The target was a putative Streptomyces nuclease of the restriction endonuclease-like (RecB) superfamily: MNEKIAAEAAAVVPAQASGLPPGFHEMVDDLKSIVRGAHVRAQLKVNTEMIRMYWEIGRTILEKQGEERWGTKVIDRIATELRTEFPGQRGFSSRNVRYMQQFARTWVEQIGQQLVAQLPWGHIIALR

The starting design was a 71-residue minibinder: DDEDDEFFQKLMKQASKEIKKIKKSSGGSKESRRLLIEVMYKYFKLFVKFLLRNDDDDDDDDDDFFDDDDD

Structure prediction before any mutation:
């Protein structure tokens, strides 16, 4: 009489008592792992696209204003338009839009417009 | 407000310093490019965290965009 064999059979017995097939709970744990993995990958992609979005907004403002330098009134209006169209999107205060422009300017001045335009955004997403 | 501006300027100065170091090292152009990409991603993440770290006073959205930091 081997108690260890009985213990393993007892681990399967709950499936009989509950009407569930053998290995049901292990299979459900595998399904849960699949779901968790997909959520993590989806969140990483969302985070990367959010970074890309804020960067592209600032870069676009910098490019369109050129040497004219848009003042507070134009930046405030841009922020209002973005908030009105995308009310669920965080980060579109007038001050934040100004920071986005300044952030883009720093990078363009430091490494040049051409190098920034060649960034491998697909590779950046894969890096996490 | 003043504190946010000072933090942002400090962040930009730090980024500029790291970029300058990579340019001065002048190791092969491929290695410099890889390092620049990594520095950009690092500071782009910090920038987004800065943009969303507080409830903006402009309409009181209070969600935290990124992972569970202990902020």

The site was a largely helical surface of the target, with a nonpolar center that included Ile51, Trp55, Tyr99, Phe103 and Trp107, and with Arg90 and Arg95 at one edge. The binder covered it with two helices. The first presented Phe8, Met12 and Ile19, and the second a stripe including Met40, Phe44, Phe47 and Leu51. All structures and outcomes here were computed, and none was confirmed by experiment. Each round mutated the best design so far, called the template.

In round 1, calculations indicated that D63E+D67N was neutral toward complex formation. Both positions lay in the binder's acidic tail and made no lasting contact with the target before or after mutation.

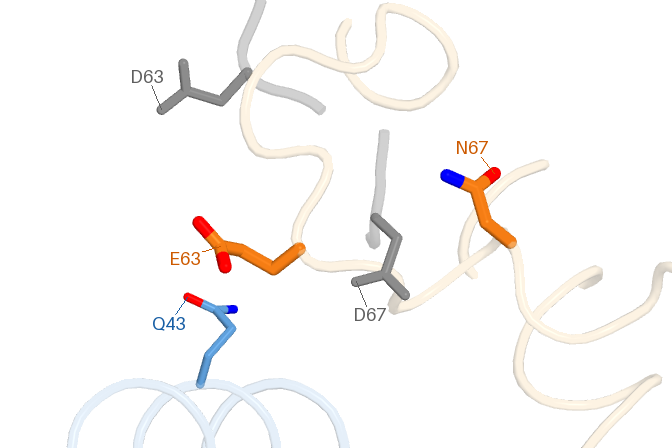
D63E and D67N near target Gln43, with the old binder overlaid on the new pose, old side chains gray, new ones orange and target residues blue. The close-ups each come from a single predicted structure, whose polar contacts are dashed; the text goes by what most predictions agree on, which may be fewer bonds.

In round 2, the predicted interface of S16N+L36M was about as good as the template's. The original residues, one on each helix, only grazed the target, whereas Asn16 packed against target Gln110 and Met36 against target Ile111 and Leu115. The closer contact brought no evident benefit, and neither mutation was kept.

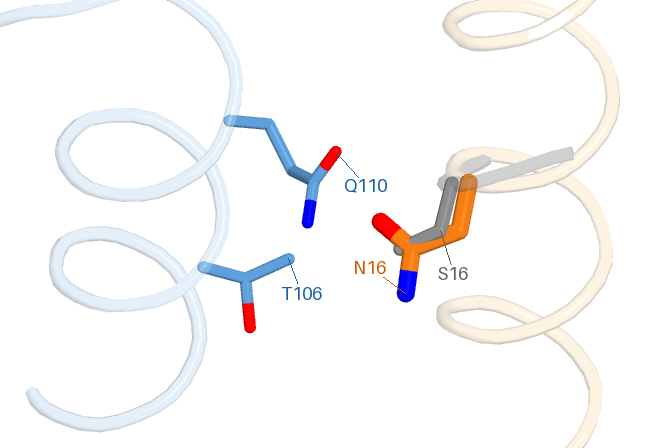
S16N beside target Thr106 and Gln110.

Round 3 tested D58N+D61Y: no change in predicted binding. Neutralizing the binder's Asp58 removed its salt bridge to target Arg83, while position 61 stayed unengaged. That ion pair, made from a loop, probably contributed little. The starting design remained the template.

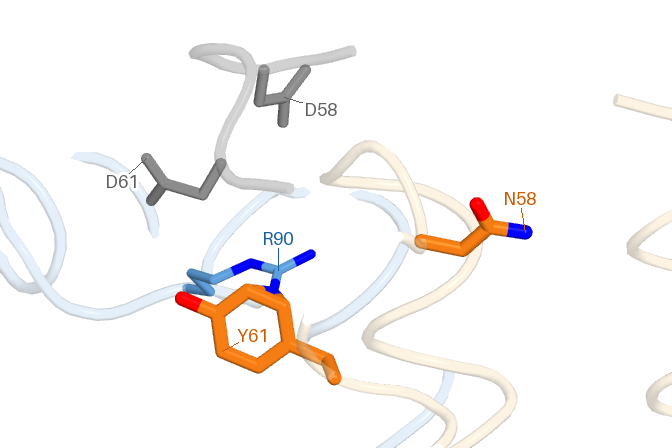
D58N and D61Y with target Arg90, the old binder overlaid on the new pose.

In round 4, calculations indicated that I19V+F44L favored complex formation. On the second helix, Leu44 kept the phenylalanine's contacts with target Ile51, Trp55, Phe103 and Trp121 but gave up Trp107. On the first, Val19 retained target Trp107 while releasing Gln110 and Ile111. Nearby, binder Ala15 now packed against target Trp107, and binder Ser16 hydrogen-bonded to target Gln110. Smaller side chains may have let the helices settle more closely, although neither mutation was tested alone. Both entered the template.

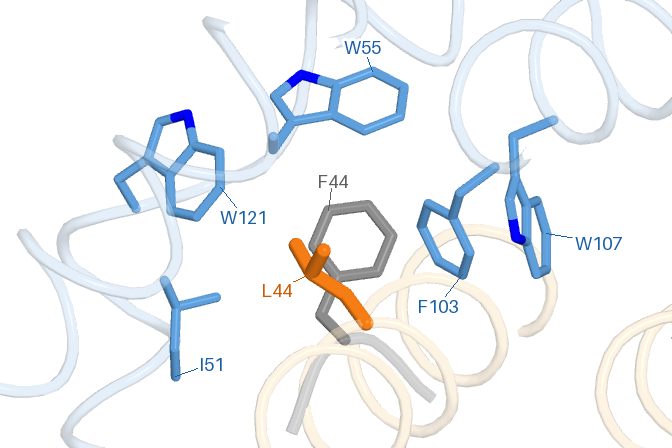
F44L among target Ile51, Trp55, Phe103, Trp107 and Trp121.

In round 5, the modelled interface of A15V+L44V was likely equal to the template's. Val15 met target Trp107 as alanine had, and Val44 reached the same target residues as leucine. The pocket around position 44 thus appeared to accept either branched side chain. The template was unchanged.

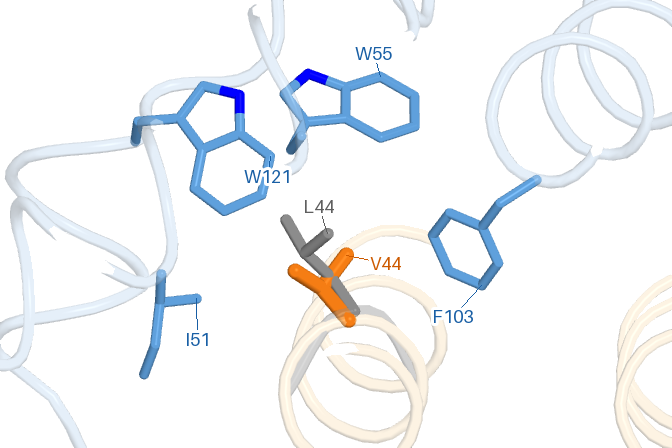
L44V among target Ile51, Trp55, Phe103 and Trp121.

Round 6 tested F50L+L52I: a worse binder by prediction. Late in the second helix, Phe50 had rested against target Tyr99, a contact that leucine did not hold. Ile52 still touched target Arg90 but lost the backbone hydrogen bond to it, along with packing against target Tyr54. Either set of losses could explain the decline, and the pair was discarded.

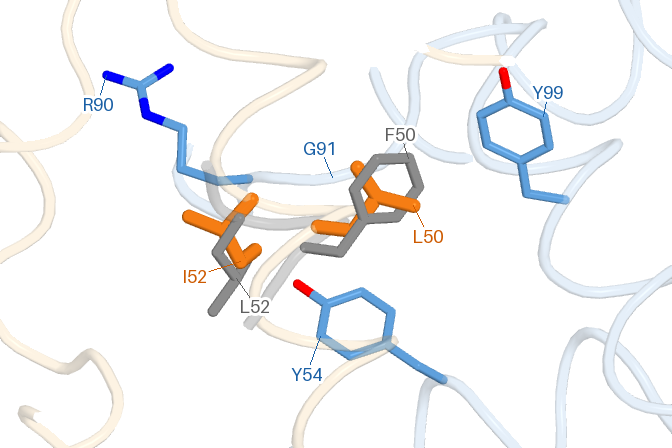
F50L and L52I with target Tyr54, Arg90, Gly91 and Tyr99.

In round 7, calculations indicated that Y41M+D55E favored complex formation. The binder's Tyr41 had lain against target Ile51 and Ile124, whereas Met41 lay along Pro120, Ile124 and Leu127, a nonpolar patch that may suit a flexible side chain. At the end of the same helix, Glu55 gave up aspartate's hydrogen bond to the backbone of target Gly91 but packed against both Gly91 and Arg90, whose charge it complemented. Binder Met40 and Lys45 also gained packing against target Ile111 and Ile124, respectively. The two mutations could not be credited separately, and both were carried forward.

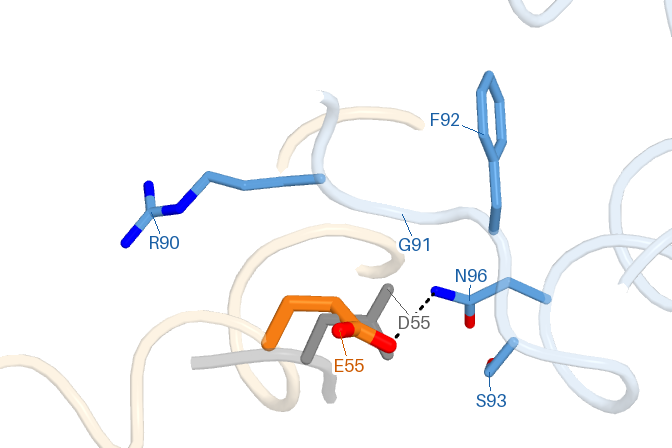
D55E beside target Arg90, Gly91, Phe92, Ser93 and Asn96.

In round 8, the predicted interface of K23R+L44M was likely worse than the template's. Arg23 preserved lysine's hydrogen bond to the backbone of target Gln110. Met44 exchanged target Ile124 for Leu119, and binder Met40 lost its contact with target Ile111, suggesting a disturbance of the central packing.

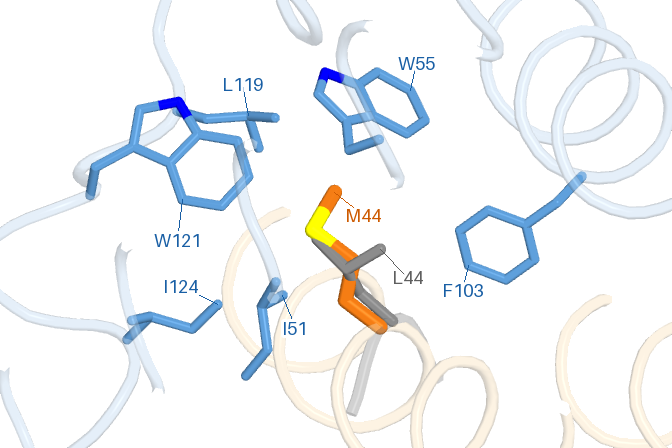
L44M among target Ile51, Trp55, Phe103, Leu119, Trp121 and Ile124.

Round 9 tested D4P+L44M: weaker expected binding. Position 4 only brushed the target with either residue, though proline could have altered the start of the first helix. Met44 made the same exchange as before, and binder Met40 again lost target Ile111. Two declines sharing L44M suggested that the pocket preferred a compact, branched side chain, although the partner mutations could have contributed. Leu44 stayed.

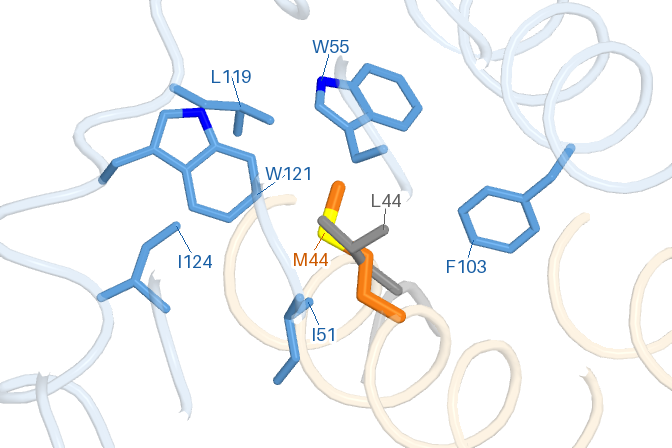
L44M with the surrounding target residues, including Trp55, Leu119 and Ile124.

In round 10, calculations indicated that K42R+L51V was neutral toward complex formation. Arg42 just reached target Leu127 and Arg128, where lysine had made no stable contact. Val51 lost target Tyr54, Tyr99 and Met100, gained Gly91, and kept both packing and a backbone hydrogen bond with Asn96. That retained anchor may explain the tolerance. Neither mutation was adopted.

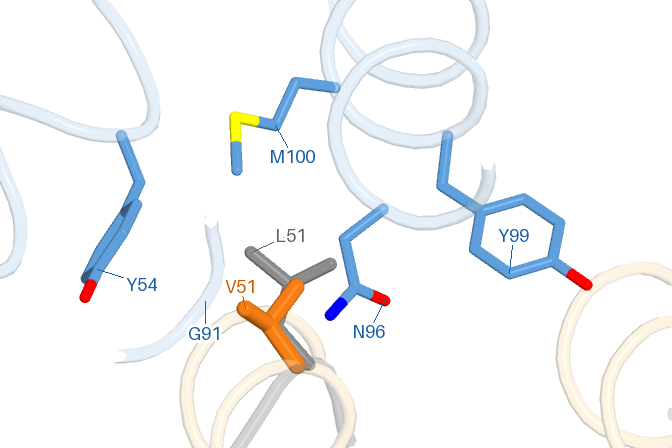
L51V with target Tyr54, Gly91, Asn96, Tyr99 and Met100.

In round 11, the computed interface of D5E+F8N was likely poorer than the template's. On the first helix, Glu5 kept a hydrogen bond to target Tyr99 but lost the backbone bond to it and the salt bridge to target Arg95. The binder's Phe8 had spanned target Tyr99, Gln102 and Phe103, whereas the small, polar Asn8 reached only Tyr99. Lost charge pairing and lost aromatic packing were both plausible causes.

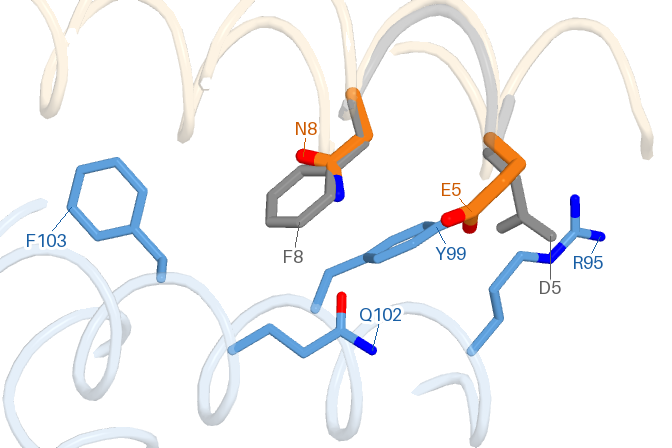
D5E and F8N with target Arg95, Tyr99, Gln102 and Phe103.

Round 12 tested D2W+V19S: a worse predicted binder. Trp2, like the aspartate it replaced, found no steady partner. Val19 had packed against target Trp107 and Ile111 in this template, but serine only skimmed the surface, and binder Leu36 and Met40 lost contacts nearby. Position 19 therefore seemed to need some nonpolar bulk.

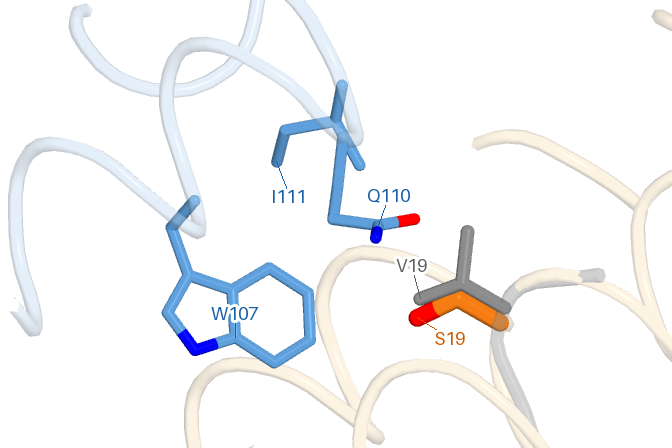
V19S beside target Trp107, Gln110 and Ile111.

In round 13, calculations indicated that R33E+M40L neither favored nor disfavored complex formation. Binder residue 33 touched target Leu115 with either charge, presumably through its methylene groups. Leu40 traded target Ile111 for Phe103 while keeping Trp55, Trp107, Val116 and Leu119, so the nonpolar center remained covered. The template was retained.

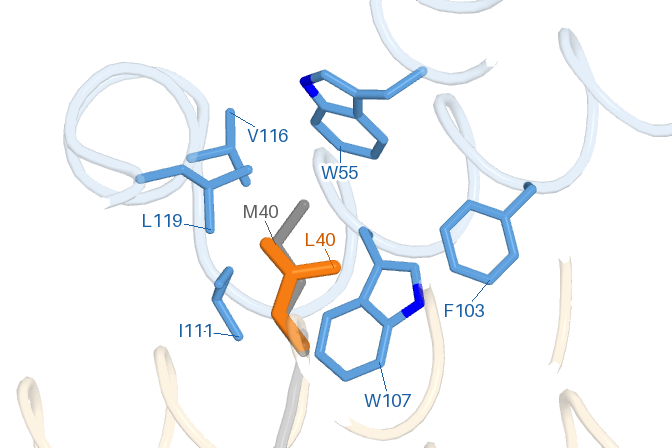
M40L among target Trp55, Phe103, Trp107, Ile111, Val116 and Leu119.

In round 14, the predicted interface of D5E+F50Y likely fell below the template's. Glu5 kept both hydrogen bonds to target Tyr99 but again lacked the salt bridge to target Arg95. Tyr50, despite differing by only a hydroxyl, lost phenylalanine's contact with target Tyr99. Each loss echoed an earlier decline, but their effects could not be separated.

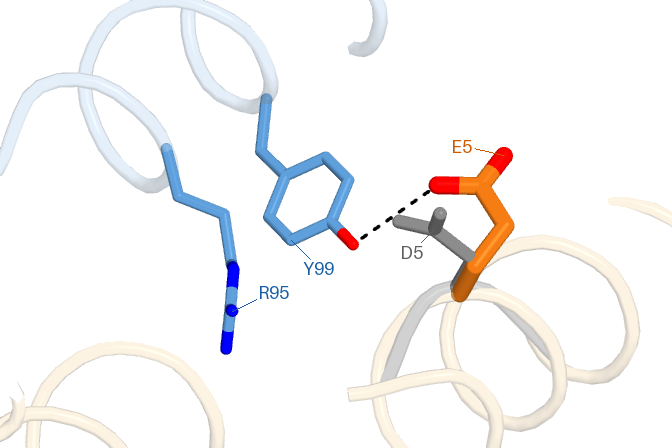
D5E beside target Arg95 and Tyr99.

Round 15 tested R33E+E55Y: no change in expected binding. Glu33 again held target Leu115. Tyr55 packed against target Arg90 and Gly91 as glutamate had and added a backbone hydrogen bond to Arg90, while binder Met40 and Leu52 each lost a contact. A negative charge at position 55 thus seemed dispensable, though Glu55 remained in the template.

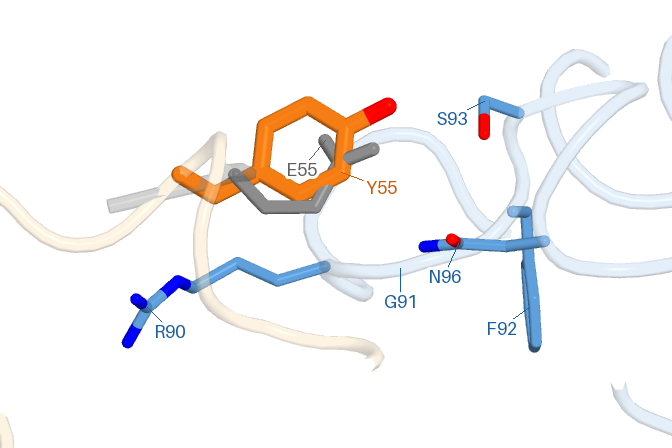
E55Y beside target Arg90, Gly91, Phe92, Ser93 and Asn96.

In round 16, calculations indicated that F8T+L51Y strongly disfavored complex formation. The binder could not be placed reliably, so there were no new contacts to interpret. In the template, Phe8 and Leu51 had converged on target Tyr99 from different helices. Shrinking one while enlarging the other may have disrupted that end of the interface.

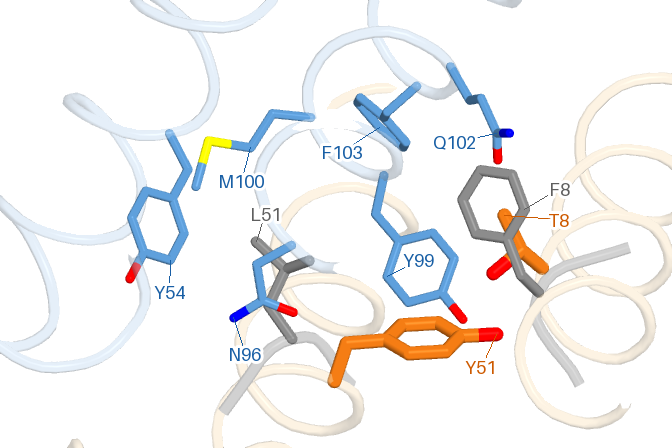
F8T and L51Y with target Tyr54, Asn96, Tyr99, Met100, Gln102 and Phe103.

In round 17, the modelled interface of M40Y+E55V was likely worse than the template's. Tyr40 exchanged target Val116 for Phe103, and Val55 kept target Arg90 but lost Gly91. These modest changes did not clearly explain the result. A rigid ring in the crowded center, or valine's low helix propensity, may have contributed.

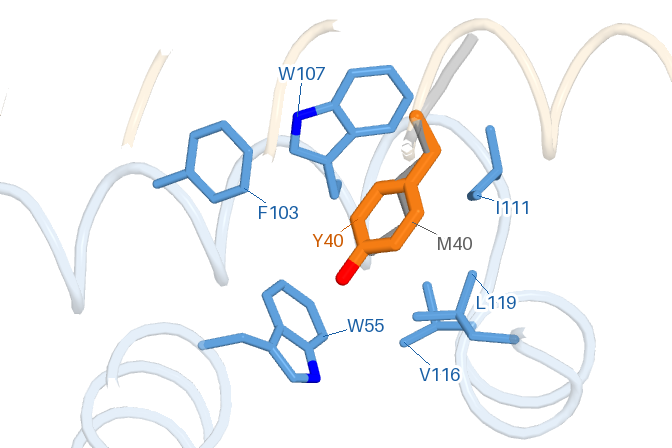
M40Y among target Trp55, Phe103, Trp107, Ile111, Val116 and Leu119.

The best design was the template from round 7, carrying I19V+Y41M+F44L+D55E. Its interface was confidently predicted, and it was expected to bind better than the starting design. Its sequence was: DDEDDEFFQKLMKQASKEVKKIKKSSGGSKESRRLLIEVMMKYLKLFVKFLLRNEDDDDDDDDDFFDDDDD

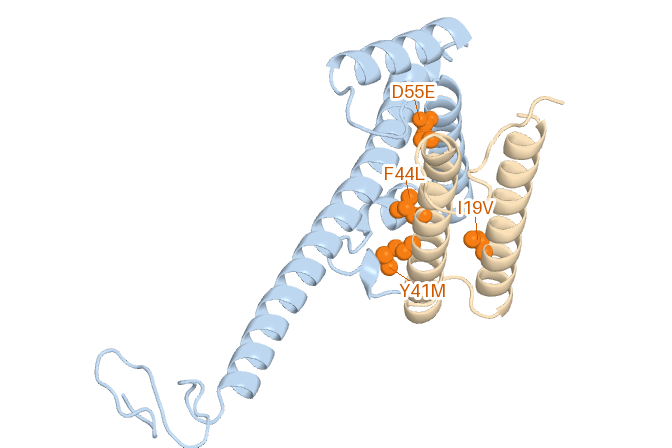
The final complex, with the target pale blue, the binder pale orange and the side chains of I19V, Y41M, F44L and D55E as orange spheres.

Taken together, the predictions favored aliphatic side chains against the target's aromatic-rich center: leucine or valine at binder position 44, methionine or leucine at 40, and valine at 19, with methionine at 41 on the adjoining nonpolar patch. Around target Tyr99, they favored keeping the binder's Phe8 and Phe50, with leucine or valine at 51. Binder Met12, Tyr43, Phe47 and Val48 completed the nonpolar face but were never varied. At the basic edge, the preferred designs kept Asp5 paired with target Arg95 and placed glutamate or tyrosine at 55 against target Arg90 and Gly91.

The predictions disfavored designs with small polar residues at binder positions 8 or 19, methionine at 44, tyrosine at 40 or 51, leucine or tyrosine at 50, glutamate at 5, isoleucine at 52 or valine at 55. Mutations in the acidic tail made no apparent difference. Because every round changed two residues, each of these single-position preferences remained an inference.